Client: Which surface of the CipC-like antibiotic response protein from Aspergillus does my nanobody cover?

Target: MTWFGDDHENAHHHKAVSEAQGHEGHLSHDAIGGAAAYEAMKKWQEHQAANGKPSDHAKAKEIGVGLATAAVTHLFETKGLNAIDRQKAEHRAKKDAEEAIARQY

Starting nanobody: QVQLVESVGGLVQPGDSLRLSCAASGPSSFILGMAWFRQVPGKEREFVSHIDLLGSGKYADSVEGRFTISRDSAKRTVYLQMNTLAPEDTAAYYCAATDLFDEENPDEDSFDSWGQGTLVTVSS

Predicted structure:
Amino acid sequence: MTWFGDDHENAHHHKAVSEAQGHEGHLSHDAIGGAAAYEAMKKWQEHQAANGKPSDHAKAKEIGVGLATAAVTHLFETKGLNAIDRQKAEHRAKKDAEEAIARQY
Amino acid sequence: QVQLVESVGGLVQPGDSLRLSCAASGPSSFILGMAWFRQVPGKEREFVSHIDLLGSGKYADSVEGRFTISRDSAKRTVYLQMNTLAPEDTAAYYCAATDLFDEENPDEDSFDSWGQGTLVTVSS
Repeated sequence: MTWFGDDHENAHHHKAVSEAQGHEGHLSHDAIGGAAAYEAMKKWQEHQAANGKPSDHAKAKEIGVGLATAAVTHLFETKGLNAIDRQKAEHRAKKDAEEAIARQY
Repeated sequence: QVQLVESVGGLVQPGDSLRLSCAASGPSSFILGMAWFRQVPGKEREFVSHIDLLGSGKYADSVEGRFTISRDSAKRTVYLQMNTLAPEDTAAYYCAATDLFDEENPDEDSFDSWGQGTLVTVSS
């Protein structure tokens, strides 16, 4: 089950952020938000494989928003992103995760 | 690796209340759930409470109705409000965190990060 293809903007953001360890002072909130959405949807896939797809679309959206928020927190703390607008990154991540989940329902 | 730091426990009397907190600090793993366990010396560590990504709490039968778990995701902190404490609640209390999203599995093996523990003593 593929949420973002290898050529999708968010897959590219995730790769760039993963490779940037302390060297990318120009990473944008869109790049962080996209990377977070990518990680969130990978965790979503793991959940579905273990527990099945939630039947309630509203609950699925809540899970997606929660995963996106957790992914942003993880990236900000592990990558030291003090210069990046966290609220904008979170907004992008939540939006992208909600949209990816909506395509399944 | 995240470090989990529990608040100072204490010595209390039967019927008292106590609130424990546990804060994540340092570079963190992907935290999707947090829990409290407790251990009486010479016994196996036992589950007390778990809070999932959505804020849903689960409790061991022995504490349900008396203990409440909550989470402040902005600070990555979990709390355990312990009311109506009894001598059998005396234990070392441990905070734990997991990067697995599983609402129905509070299995000790699911948690990859653990605090150092804090002692709660309820006088007999």

Consultant: A helical face, with a hydrophobic patch at target I63, L67, A70 and A71, bordered by K43, H47, H74 and E77. Numbering runs sequentially along each chain, without an antibody scheme. All structures and outcomes here are computed and have not been tested experimentally. Each candidate adds binder substitutions to the template, the best design so far.

Client: In CDR1, F30 rests against target K43, A70, A71 and H74; in CDR3, F101 meets target H47 and I63. How does F30W+F101L look?

Consultant: Unremarkable, with predicted binding about unchanged, so the template stays. W30 also reaches target E39, while L101 loses I63. A gain and a loss may cancel.

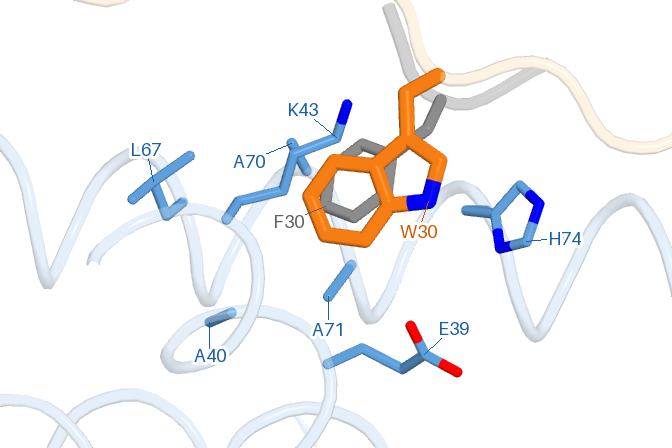
F30W near target E39, K43 and H74, with the old side chain gray, the new one orange and target residues blue. The close-ups each come from a single predicted structure, whose polar contacts are dashed; some don't hold up in repeat predictions, and the text doesn't count them.

Client: CDR2's L53 lies on target G66 and L67. Does F30Y+L53Y bind more tightly or more loosely?

Consultant: More loosely, by prediction, and with no reliable pose. Either tyrosine could struggle to fit its hydroxyl against this largely nonpolar surface.

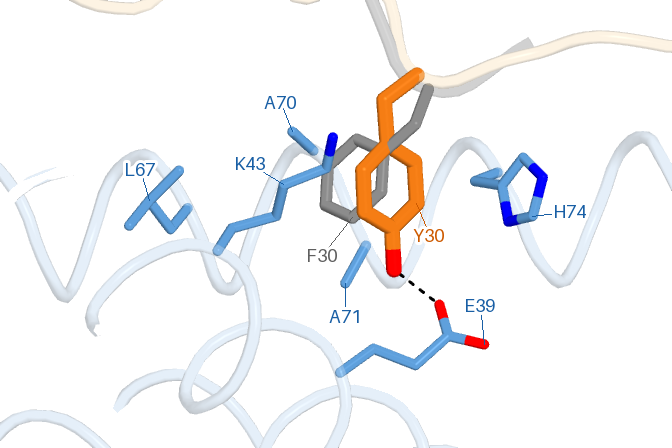
F30Y near target K43, A70, A71 and H74.

Client: CDR2's L54 touches target K59, E62 and I63, while CDR3's E103 has no steady partner. If the template acquires L54R+E103S, which way does binding move?

Consultant: Downward, most likely, and the modelled placement becomes uncertain. Arginine might pair with target E62, but it also brings positive charge near K59 and may cover I63 poorly.

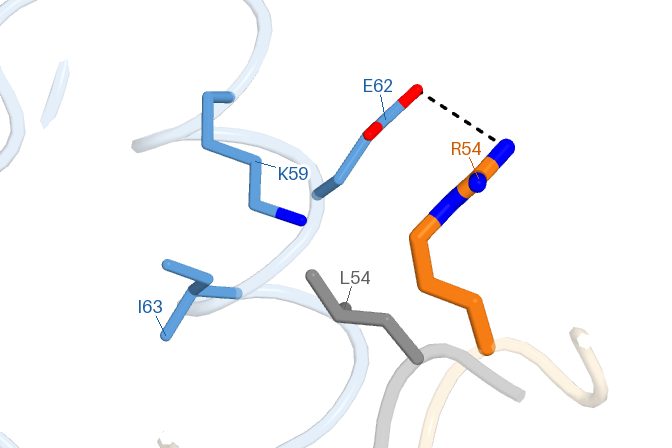
L54R near target K59, E62 and I63.

Client: How does F30Y+E103Y look, changing the ring by target A70 and the unpartnered glutamate?

Consultant: Poor; predicted binding deteriorates, without a clear pose. Both F30Y candidates lose ground, which casts suspicion on the hydroxyl without isolating it.

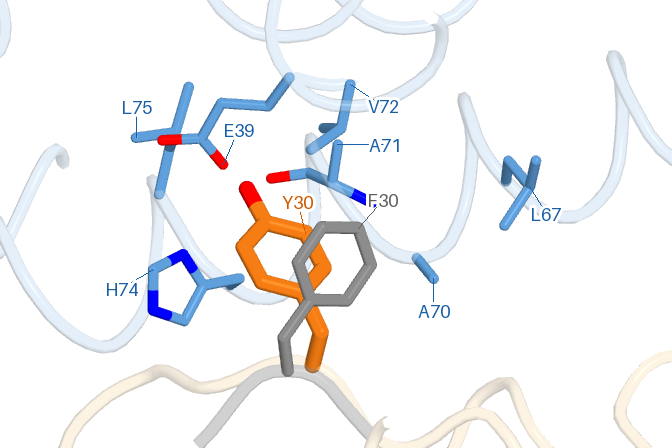
F30Y overlaid on the template's pose, near target A70, A71 and H74.

Client: CDR1's L32 sits against target K43 and L67, and F101 against H47 and I63. Is L32I+F101P tighter or looser?

Consultant: Looser in the model, with no dependable placement. Isoleucine branches closer to the backbone, and proline removes the aromatic ring while constraining the loop. Either might spoil the fit.

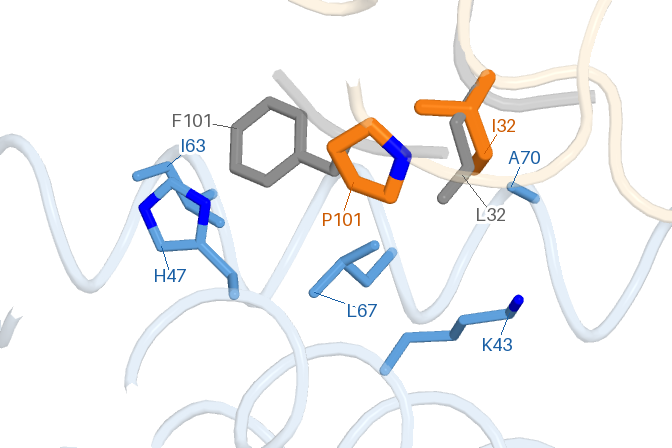
L32I+F101P overlaid on the template's pose, near target K43, H47, I63 and L67.

Client: CDR3's D99 forms a salt bridge and a backbone hydrogen bond with target K43. Where does binding go with L54R+D99M, which also replaces the leucine on target I63?

Consultant: Down, the prediction says, and the pose is unsettled. Methionine cannot form that salt bridge, though L54R may be responsible too.

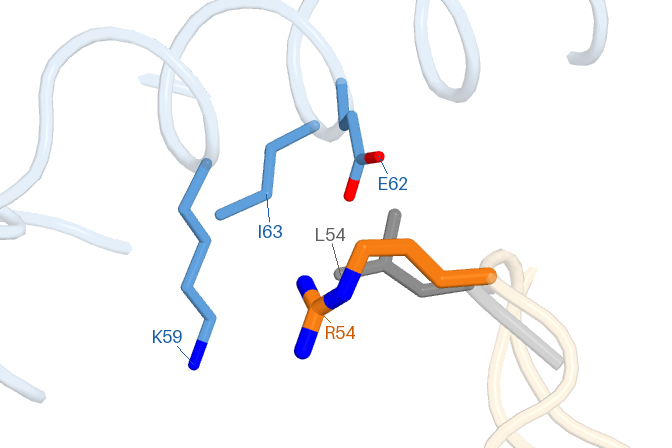
L54R overlaid on the template's pose, near target K59, E62 and I63.

Client: How does F30P+L53Y look, at the contacts with target A70 and G66?

Consultant: Unfavorable; computed binding weakens and no trustworthy pose emerges. Proline probably covers less of the alanine patch, and tyrosine may crowd the helix at target G66.

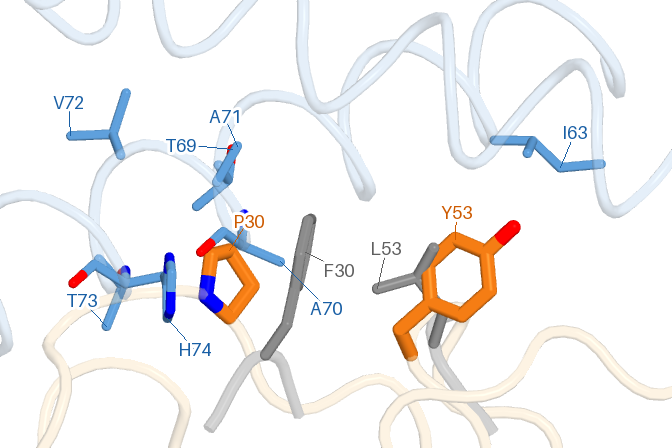
F30P+L53Y overlaid on the template's pose, near target I63, A70, A71 and H74.

Client: Neither G55 nor S56 in CDR2 touches the target steadily. Is G55N+S56D tighter or looser?

Consultant: Tighter, by prediction, and it becomes the template. Neither new residue finds a steady partner, and target E77 loses its hydrogen bond from binder S28 and its salt bridge with binder R76. The contacts don't explain the gain; a change in loop shape is one possibility.

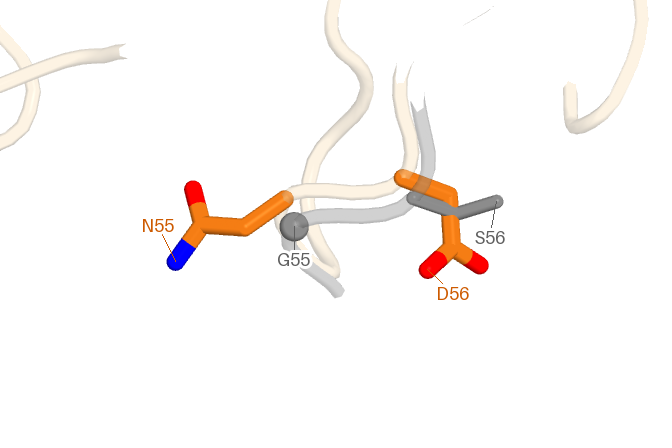
G55N+S56D, with no target residue close enough to draw.

Client: L32 and D99 both still meet target K43, and L32 also L67. Which way does L32A+D99Y move binding?

Consultant: Sharply downward, as modelled, leaving the placement uncertain. Shortening the leucine and removing the negative charge plausibly strips target K43 of both packing and a salt bridge.

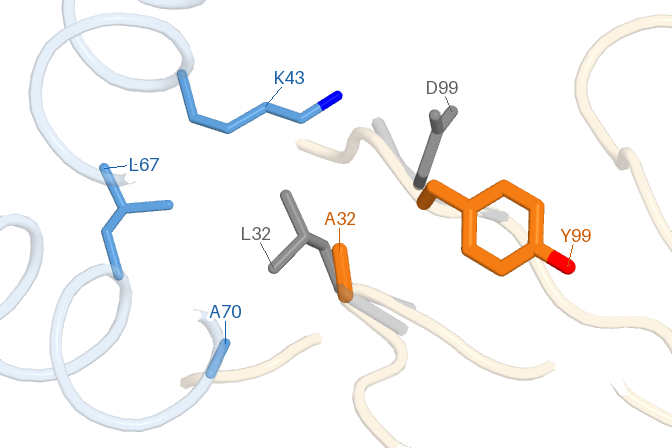
L32A+D99Y overlaid on the template's pose, near target K43, L67 and A70.

Client: L54 now touches target E62 and I63, and F101 still H47 and I63. How does L54A+F101L look?

Consultant: Poor; expected binding falls, with no reliable pose. Both side chains on target I63 shrink, which may leave it uncovered.

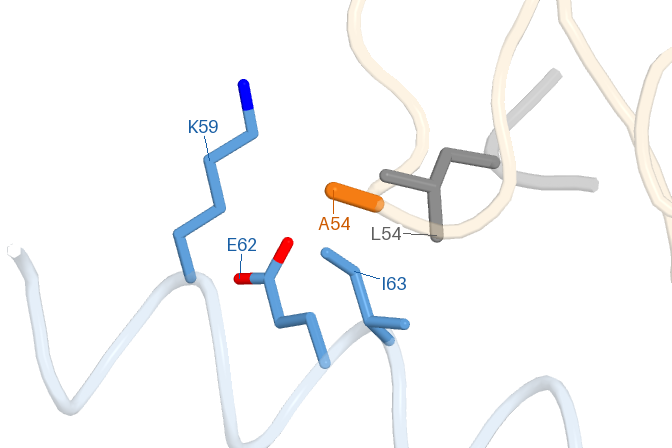
L54A near target K59, E62 and I63.

Client: F30 now reaches target E39 as well. Is F30M+L54D, changing it and the leucine beside target E62, tighter or looser?

Consultant: The prediction is looser, and the binder's position is unclear. Aspartate could be repelled by target E62 and offers I63 little. Methionine's own effect can't be separated out.

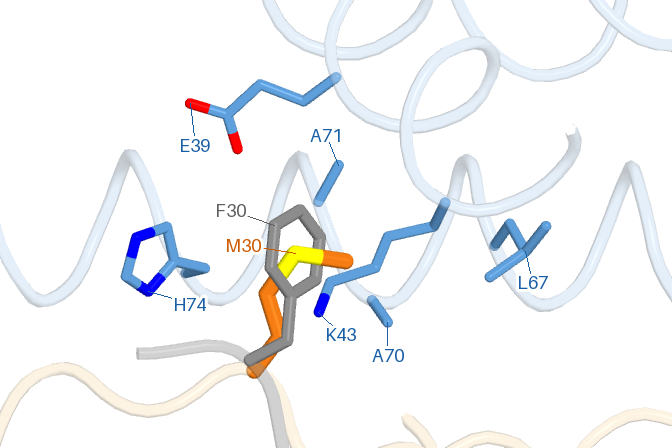
F30M near target E39, K43, A70 and H74.

Client: CDR1's S28 now has a backbone hydrogen bond with target H74. Where does binding go with S28G+L54A, which also trims the contact with target I63?

Consultant: Most likely down, with no settled model of the complex. Glycine may loosen CDR1, and alanine again offers less hydrophobic surface.

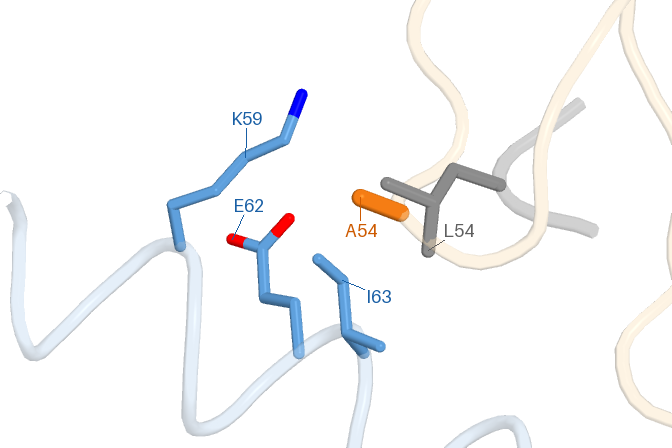
L54A beside target K59, E62 and I63.

Client: E103 now forms a salt bridge with target K59, and L32 remains on K43 and L67. How does L32Y+E103R look?

Consultant: Very poor; predicted binding drops steeply, without a dependable pose. Arginine may turn attraction to target K59 into repulsion, and tyrosine may be too bulky for the leucine's space.

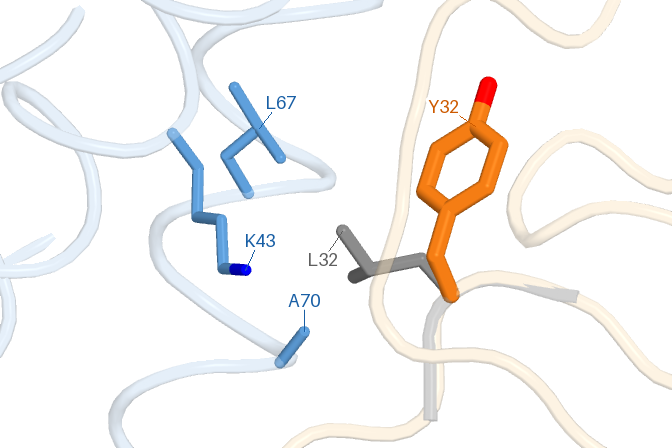
L32Y overlaid on the template's pose, near target K43, L67 and A70.

Client: Is L54G+D99G, removing the side chains at target I63 and K43, tighter or looser?

Consultant: Much looser in the model, and no clear placement remains. Two glycines give up packing and charge pairing, and probably make both loops floppier.

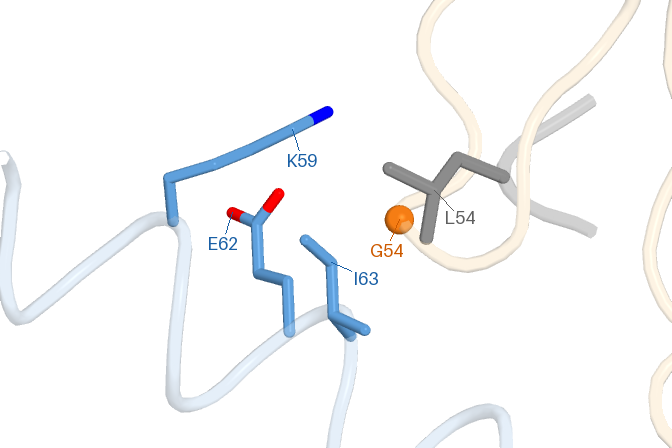
L54G near target K59, E62 and I63.

Client: F30 covers target E39, K43, A70, A71 and H74, and L53 covers G66 and L67. Which way does F30M+L53V move binding?

Consultant: Strongly upward, by prediction, making this the template. M30 keeps all those contacts except target E39, and V53 touches only G66. Binder framework S73 gains a backbone hydrogen bond to target T73, and binder E103 a hydrogen bond to target H47. Flexible methionine and compact valine may let the nanobody seat better, though neither earns the credit alone. The result also suggests that L54D was the trouble in the earlier F30M pairing.

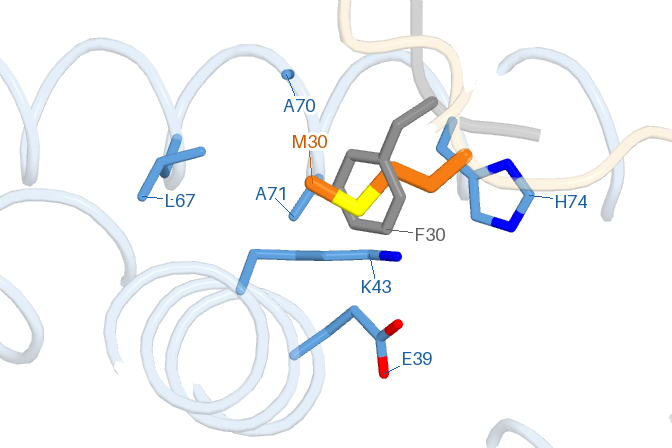
F30M near target K43, A70, A71 and H74.

Client: CDR1's S29 just grazes target H74, while F101 lies on H47 and I63. How does S29F+F101P look?

Consultant: Very poor; computed binding deteriorates badly. F29 still only grazes target H74, and P101 keeps H47 but loses I63. Binder V53, L54 and R76 pick up target L67, K59 and T73, respectively, apparently without compensating for the lost ring or a constrained CDR3.

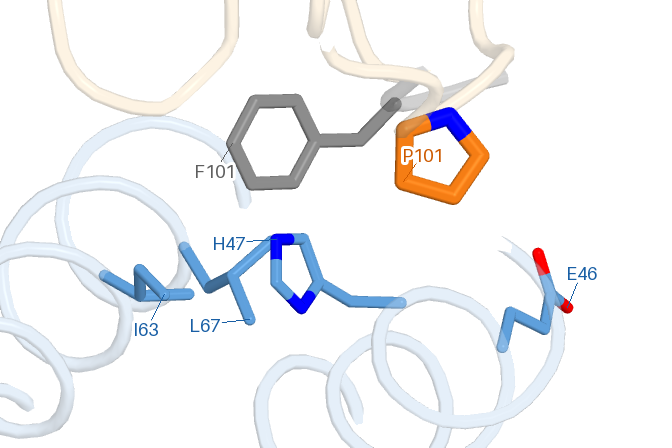
F101P near target H47, I63 and L67.

Client: S28 now only brushes target H74 and T78, and D99 only brushes K43. Is S28Q+D99Q tighter or looser?

Consultant: Far looser, according to the prediction. Q28 makes a backbone hydrogen bond to target H74, and Q99 remains marginal at K43. These contacts don't explain the drop, though the aspartate's charge may matter even without close contact.

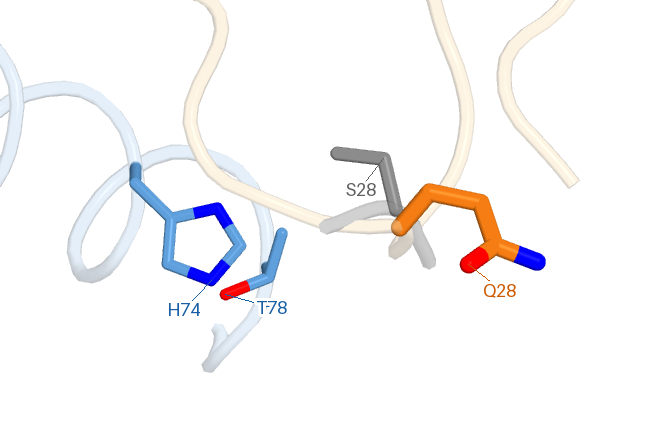
S28Q near target H74 and T78.

Client: CDR3's D109 has no steady partner, and F101 spans target H47 and I63. Where does binding go with F101L+D109S?

Consultant: Downward, as modelled. L101 trades target I63 for L67, S109 has no steady contact, and the hydrogen bond to target H47 passes from binder E103 to D102. Losing I63 may contribute, but F101L was tolerated alongside F30W, so context or D109S could matter.

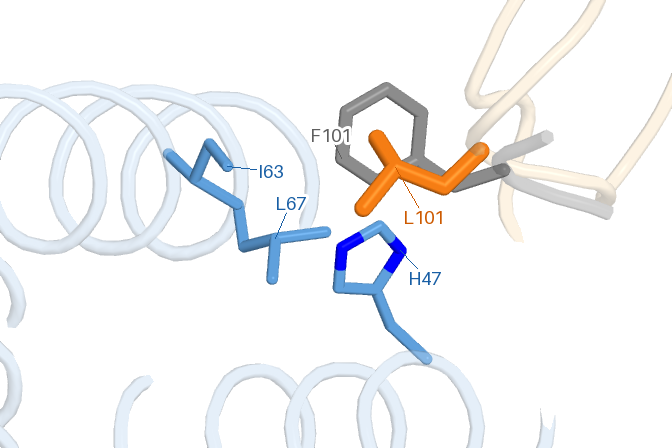
F101L near target H47, I63 and L67.

Client: L32 meets target K43 and L67, and V53 meets G66. How does L32W+V53T look?

Consultant: Very unfavorable; predicted binding falls sharply, and the pose is unreliable. Tryptophan may overfill its site, while threonine puts a hydroxyl where valine offered a methyl.

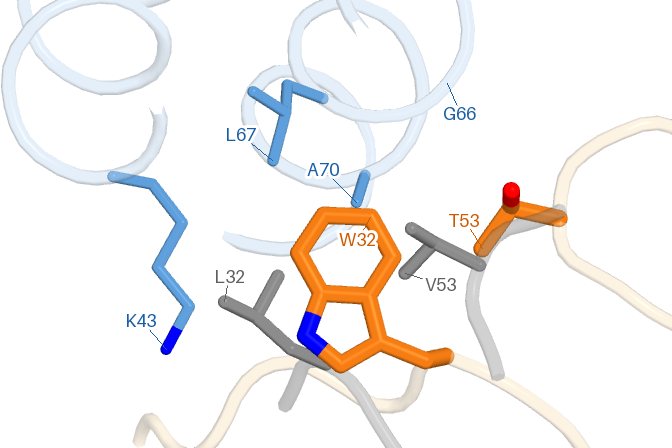
L32W+V53T overlaid on the template's pose, near target K43, G66, L67 and A70.

Client: Which design is best overall?

Consultant: The one carrying F30M+L53V+G55N+S56D. It is predicted to bind far better than the start, with a confidently modelled interface.

Final nanobody: QVQLVESVGGLVQPGDSLRLSCAASGPSSMILGMAWFRQVPGKEREFVSHIDVLNDGKYADSVEGRFTISRDSAKRTVYLQMNTLAPEDTAAYYCAATDLFDEENPDEDSFDSWGQGTLVTVSS

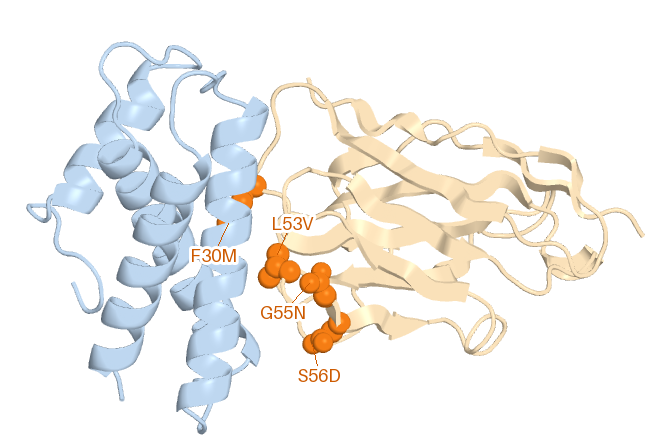
The whole final complex, with the target pale blue, the binder pale orange and side chains differing from the start as orange spheres.

Client: What does this target want from a binder?

Consultant: The predictions favor well-fitted hydrophobic side chains: binder M30 over target K43, A70, A71 and H74, L32 on target K43 and L67, and compact V53 against target G66. Binder L54 and F101 share target I63, and also meet E62 and H47, respectively.

Polar contacts surround that core. Binder E103 hydrogen-bonds to target H47. In the framework, binder S73 and A74 make backbone hydrogen bonds to target T73 and R86, and binder R76 again forms a salt bridge with target E77. The predictions also favor keeping binder D99, and N55 with D56, despite their little direct contact.

In the binder, they disfavor tyrosine at 30 or 53, proline at 30 or 101, charged or tiny residues at 54, and replacing L32. Since every candidate pairs two substitutions, these preferences for individual positions remain inferences.